Designing a minibinder against Homer protein homolog 1

Target, Homer protein homolog 1 from Protostomia (possibly a single domain): MTKDCAKMGEQPIFTTKAHVFHIDPKTKRSWVPASSQAVNVSFFFDSTRNLYRIISVEGSKAVINSTITPNMTFTKTSQKFGQWSDIRANTVYGLGFASEPELNKLFDLSFKRDFKQK

Starting binder, 64 residues: PPPMEMSIEVLERIKELAEAIVNGEATEEQIEEFRELIRRMSKLNRIFLAFILPDIIEEYRRRQ

Folding the sequences together gives this model.
């Protein structure tokens, strides 16, 4: 039982669809696609580690595995694109949404959290 | 030709050119430079650009 996804009682707080991009960790100068299409992006509370995460998988590849902390900032660079830095992953993740309401929902439910855990 | 890398510098240039085109201030050289940059992009890089600059890219597409 070394995989977090094997837990039966854990469910995402919400899931959305987005194209995933990130800054190339080698150059740190260029945006590259991380997914080949829009993929599920899930926000959830990891009860084993007692922390919040954004996870996205395409096929067998984790395209996002980011622990979300209160000091992180989601920056909206357009009505359809937002990004955040993840020092542990050594990159900046970016999400492209089909609509502004979908972007706003991710922001409101994940990065604009009340730290009283609700 | 090799796919164009979407560096921060390239994105800044694309934004400058796109703004000039939308504002009606672009020279013919600037329009051709913008077209060449778009032509060199992969499909996924064009999708990326539509997320980053949605209004400007939609206006450019209408003019094609």
């Amino acid at each position: 039982m070394t995989k977090d996804c094997a837990k039966m009682g854990e469910q995402p707080i919400f899931t959305t669809k987005a194209h995933v991009f990130h800054i190339d960790p080698k150059t740190k100068r260029s945006w590259v696609p991380a997914s080949s299409q829009a993929v599920n992006v899930s926000f959830f509370f990891d009860s084993t580690r007692n922390l919040y995460r954004i996870i996205s998988v395409e096929g067998s590849k984790a395209v996002i595995n980011s622990t979300i902390t209160p000091n992180m900032t989601f920056t909206k660079t357009s009505q359809k694109f937002g990004q955040w830095s993840d020092i542990r992953a050594n990159t900046v993740y970016g999400l492209g949404f089909a609509s502004e309401p979908e972007l706003n929902k991710l922001f409101d439910l994940s990065f604009k959290r009340d730290f009283k855990q609700k | 030709p090799p796919p164009m890398e979407m560096s921060i510098e390239v994105l800044e240039r694309i934004k400058e050119l796109a703004e000039a085109i939308v504002n009606g201030e672009a020279t013919e050289e600037q329009i051709e430079e913008f077209r060449e940059l778009i032509r060199r992009m992969s499909k996924l890089n064009r999708i990326f650009l539509a997320f980053i600059l949605p209004d400007i890219i939609e206006e450019y597409r209408r003019r094609q």

The site consists of target strands and neighboring loops. On the binder's third helix, Phe48 rests against target Phe21, Trp31 and Phe81, while Phe51 lies against target His19, Phe21, Phe81, Gly96 and Phe97. Near the binder's N-terminus, Met6 and Ile8 form backbone hydrogen bonds with target Trp31 and Arg29, respectively.

All structures and binding changes here are computed predictions, not experimental observations. Every mutation is in the binder, and each design builds on the best design so far.

What does E9Q/F51V do to the starting design?

Result: Computed binding goes down sharply, and no reliable pose emerges. Binder Glu9 gives up the charge that paired with target Arg29, and valine is much smaller than the ring it replaces. Either loss could matter.

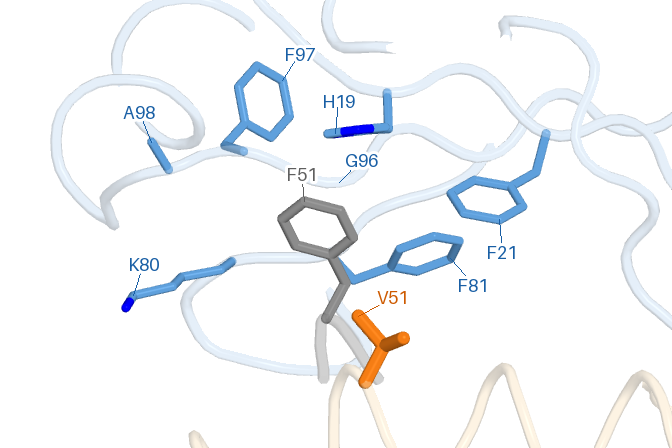
F51V beside target His19, Phe21 and Phe81, with the old side chain in gray, the new one in orange and target residues in blue. Only one of the repeated predictions is pictured each time, with dashes for its possible hydrogen bonds; the text follows the consensus of the predictions, so the two can differ.

How does F48A/F51H fare?

Result: It comes out far behind in the prediction, with no dependable placement on the target. Alanine removes one binder ring and histidine makes the other more polar, which together probably weakens packing around target Phe21 and Phe81.

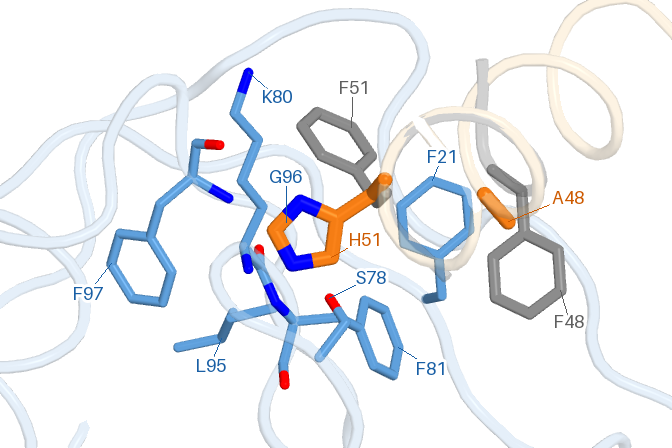
F48A/F51H laid onto the earlier pose, near target Phe21, Phe81 and Phe97.

What happens with I8L/N45M?

Result: The modelled interaction gets stronger. Binder Leu8 keeps the backbone bond to target Arg29. Where binder Asn45 only grazed target Pro33, the longer, nonpolar Met45 reaches target Phe21, Trp31, Val32 and Pro33. Binder Met6 also settles against that tryptophan. The added hydrophobic packing is a plausible cause, though neither mutation is tested alone. Both are carried forward.

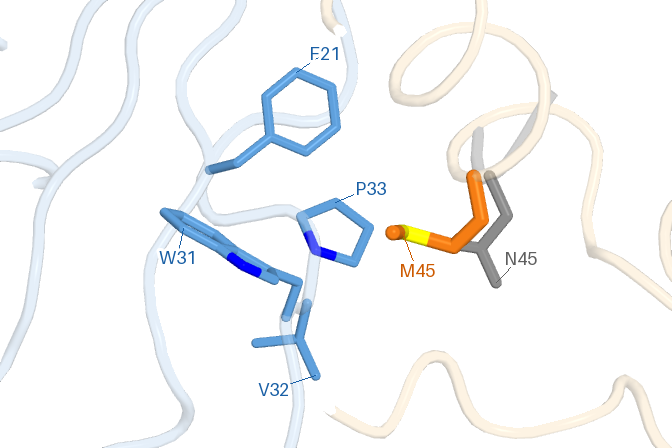
N45M with target Phe21, Trp31, Val32 and Pro33.

What is the effect of F51Q/I52T?

Result: The pair is expected to hurt badly, and the binder's position becomes uncertain. Both original side chains lay against target Phe81, and these more polar replacements probably cover its aromatic surface less well.

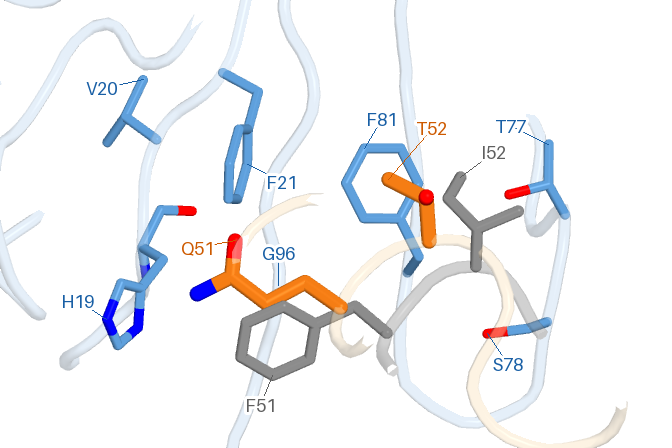
F51Q/I52T laid onto the earlier pose, near target His19, Thr77 and Phe81.

How does I47L/I52Q compare with the best design so far?

Result: Computed binding stays about level. Binder Leu47 meets target His19 as isoleucine did. Binder Gln52 maintains contact with target Phe81 and adds a hydrogen bond to target Thr77, but the pair brings no net gain and is set aside.

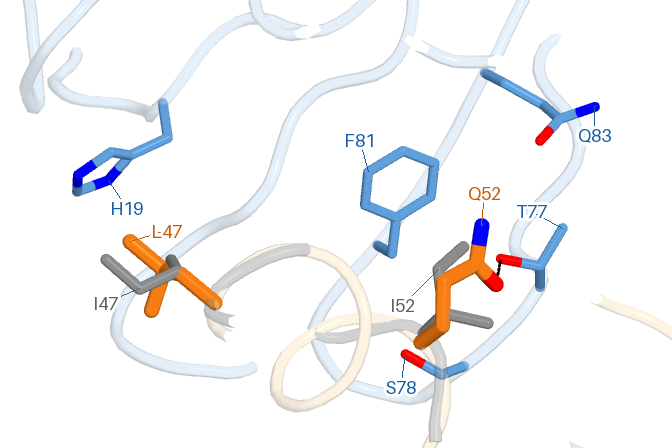
I47L/I52Q with target His19, Thr77 and Phe81.

What follows from E5G/I52E?

Result: The modelled interaction gets weaker. Binder Glu52 also bonds to target Thr77 and touches target Phe81, but Gly5 loses the hydrogen bond and packing with target Ser30. Binder Met6 and Met45 shed contacts too. Glycine may loosen the loop, or the new charge at position 52 may be unfavorable.

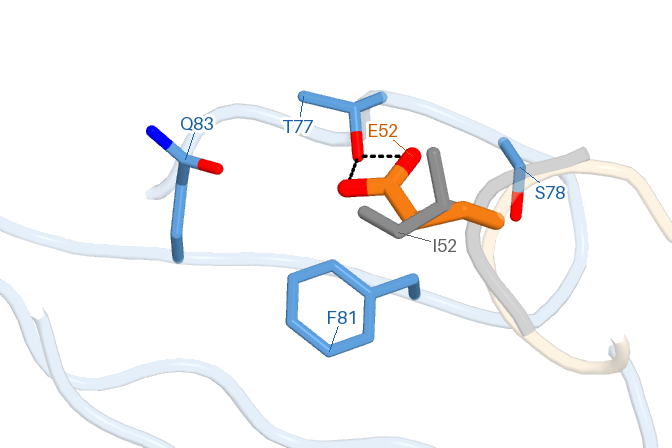
I52E among target Thr77, Ser78, Phe81 and Gln83.

Does L44R/F51E help or hurt?

Result: It is expected to hurt greatly, and no trustworthy pose is found. Binder Leu44 lay against target Pro33 and Ser36, and binder Phe51 among aromatic rings. Burying a charge in either place is probably costly.

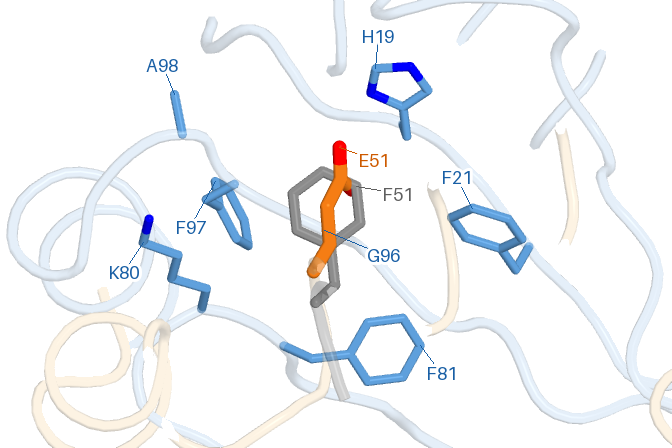
F51E laid onto the earlier pose, beside target His19, Phe21 and Phe81.

Where does M6Y/M45S land?

Result: This design comes out far behind in the prediction. Binder Tyr6 keeps the contacts with target Trp31 and adds target Pro33, but small, polar Ser45 makes no lasting contact with the patch methionine covered. Binder Glu5 also lets go of target Ser30, and binder Leu44 of target Ser36. The new ring apparently cannot offset these losses.

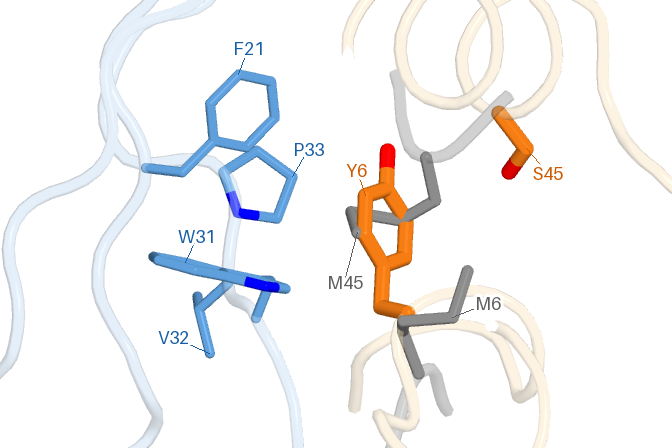
M6Y/M45S with target Phe21, Trp31, Val32 and Pro33.

What does L8R/L44F change?

Result: Computed binding goes down. Binder Arg8 loses the backbone bond to target Arg29, although binder Glu9 gains a salt bridge there. Binder Phe44 touches target Pro33 but not Ser36, and binder Met45 loses target Phe21, Trp31 and Val32. The bulky ring may displace its neighbor, and the two arginines may repel.

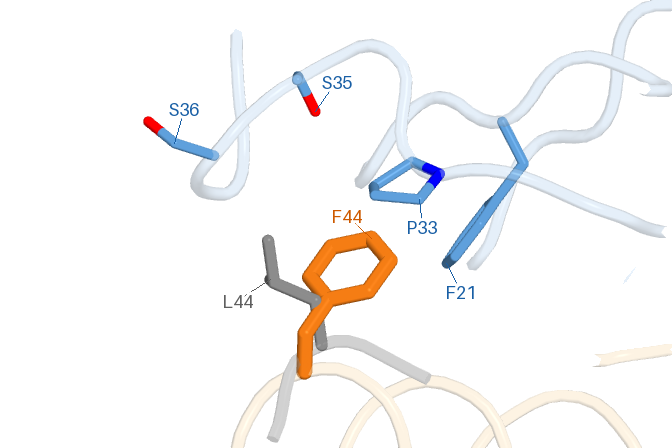
L44F near target Phe21, Pro33, Ser35 and Ser36.

And what about L8A/L44S at the same positions?

Result: The modelled interaction gets weaker. Binder Ala8 only brushes target Arg29, and binder Ser44 retains target Pro33 but not Ser36. Binder Pro54 and Asp55 pick up contacts with target Gln79, apparently too little to compensate. Leucine may simply fit better at one or both mutated positions.

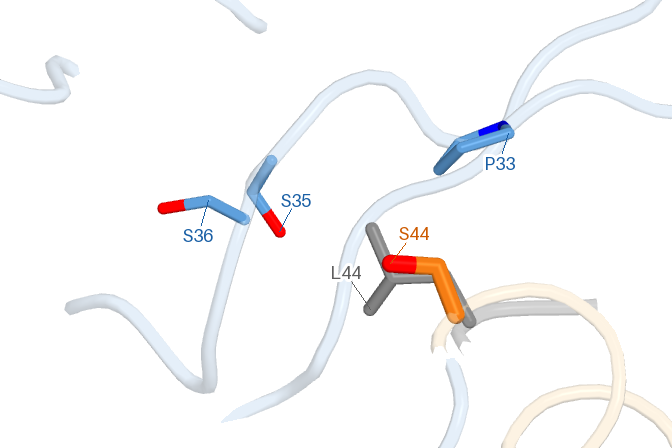
L44S near target Pro33, Ser35 and Ser36.

How does S7A/M45L turn out?

Result: Computed binding drops steeply, leaving no reliable pose. Binder Ser7 only skimmed target Arg29 and Ser30, whereas Met45 packed broadly. Branched leucine may fit that patch less well than flexible methionine, though an effect of Ala7 on the binder's loop cannot be excluded.

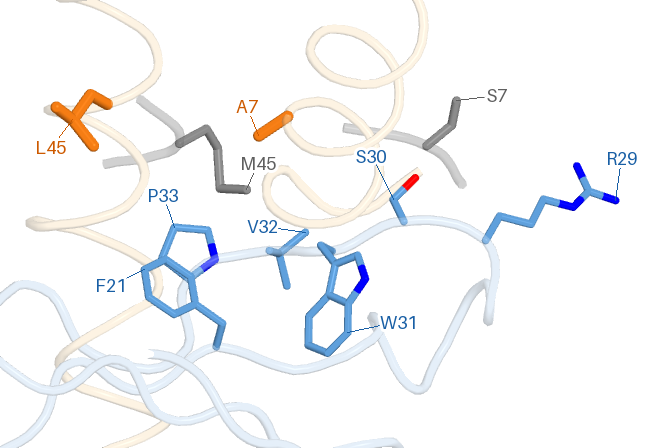
S7A/M45L laid onto the earlier pose, near target Arg29, Ser30, Trp31 and Pro33.

What comes of M6V/R46L?

Result: The pair is expected to hurt. Binder Val6 preserves the backbone bond to target Trp31 but no longer packs against it, and binder Met45 loses target Phe21. Binder position 46 has no persistent target contact before or after, so any effect from it is probably indirect.

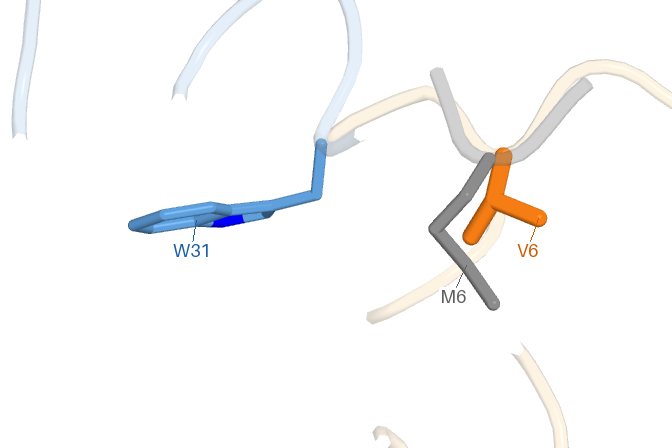
M6V beside target Trp31.

What happens with E5Y/I52Q?

Result: Computed binding goes up, and both mutations join I8L/N45M in the best design so far. Binder Tyr5 rests on target Ser30 without glutamate's hydrogen bond, while binder Gln52 bonds to target Thr77 and stays against Phe81. Binder Pro54 gains target Lys80, though binder Met6 and Met45 lose some packing. I52Q brought no gain alongside I47L, which hints at a role for Tyr5, but the contacts do not clearly explain the improvement.

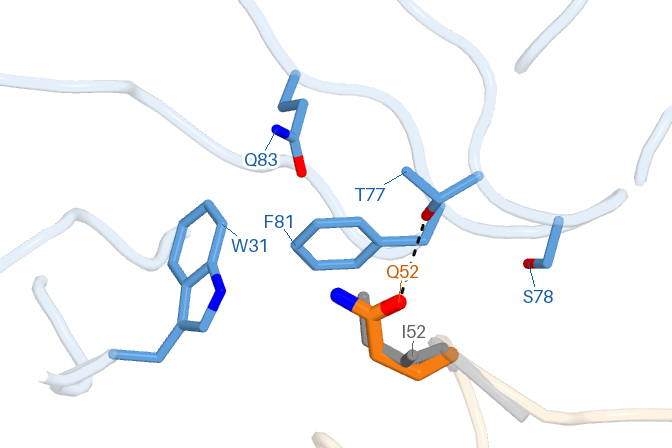
I52Q with target Trp31, Thr77 and Phe81.

How does M4N/F51H fare?

Result: The modelled interaction is essentially unchanged, and the pair is not kept. Binder His51 loses target Phe21 but retains phenylalanine's other contacts and adds a hydrogen bond to the backbone of target Phe97. Binder Asn4 packs against target Pro33, and binder Met45 regains target Trp31. Histidine's flat ring seems an adequate substitute here, suggesting that losing Phe48 mattered in F48A/F51H, although the designs differ elsewhere too.

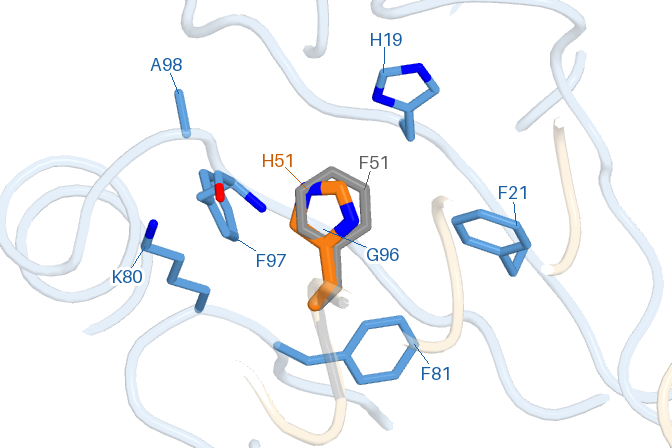
F51H among target His19, Phe21, Phe81, Gly96 and Phe97.

What is the effect of M6I/L49I?

Result: It comes out about even in the prediction and is not adopted. Binder Ile6 keeps the bond to target Trp31, which uses only backbone atoms, and binder position 49 still makes no sustained target contact. Binder Pro54 loses target Lys80 with little apparent cost.

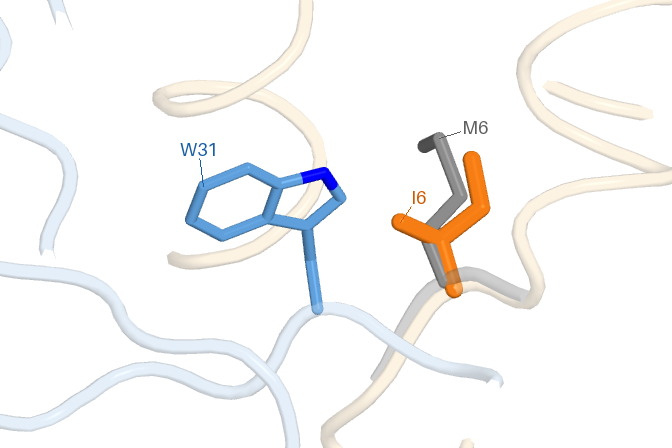
M6I beside target Trp31.

Does P3L/P54A help or hurt?

Result: It is expected to help, and both mutations are carried forward. Binder position 3 makes no lasting target contact either way. Binder Ala54 keeps target Lys80 but gives up Ser78, while binder Asp55 now lies against target Ser78 and Gln79 and bonds to the latter's backbone. Removing a proline may let the helix sit better against this loop, though P54A is not tested alone.

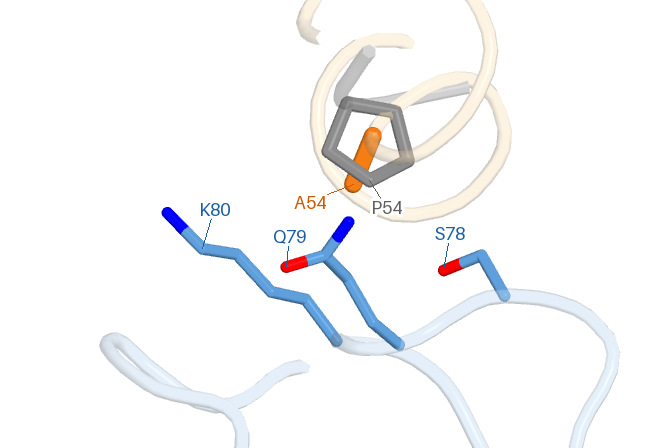
P54A with target Ser78, Gln79 and Lys80.

What does F51G/D55L do?

Result: The modelled interaction gets much weaker, with no convincing pose. Glycine removes the binder's broadly packed ring and may destabilize the helix, while leucine's side chain cannot reproduce aspartate's hydrogen bonding to target Gln79.

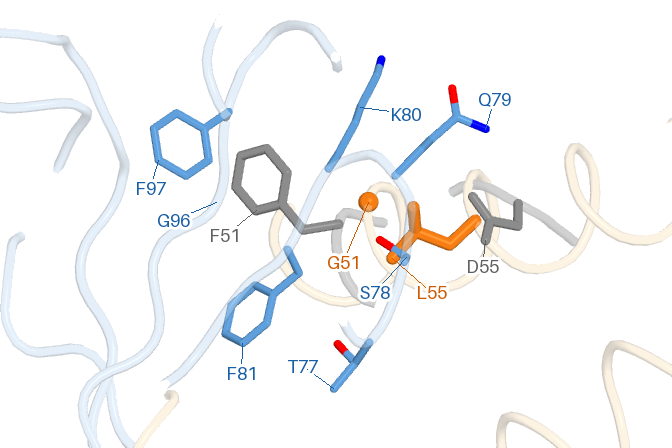
F51G/D55L laid onto the earlier pose, near target Ser78, Gln79, Phe81 and Phe97.

The best design overall carries P3L/E5Y/I8L/N45M/I52Q/P54A. It comes out far ahead of the start in the prediction, with a confidently modelled interface.

Final binder: PPLMYMSLEVLERIKELAEAIVNGEATEEQIEEFRELIRRMSKLMRIFLAFQLADIIEEYRRRQ

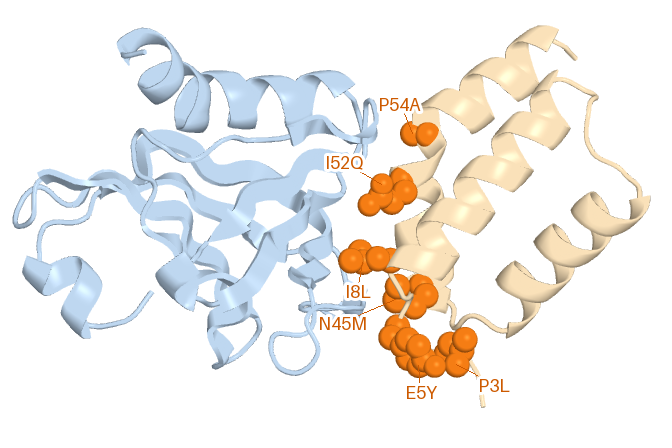
The whole final complex, with the target in pale blue, the binder in pale orange and side chains that differ from the start as orange spheres.

The predictions favor a binder with rings at positions 48 and 51, covering the target's aromatic surface around Phe21, Trp31 and Phe81. Phenylalanine serves at both, and histidine is tolerated at 51 in one design that retains Phe48. Beside this core, they favor nonpolar binder side chains: Leu44 and Met45 against target Pro33, and isoleucine or leucine at 47 against target His19.

At one edge, the favored binder pairs its backbone at positions 6 and 8 with target Trp31 and Arg29, with leucine at 8 and with Tyr5 against target Ser30. At the other, it has alanine at 54 and offers polar partners: Gln52 for target Thr77, and Asp55 and Glu58 for target Gln79. Because mutations come in pairs, these individual preferences remain inferences. With that caution, the predictions argue against removing either core ring, burying a charge at 51, replacing Met45 with serine or leucine, or disturbing the backbone bond at position 8.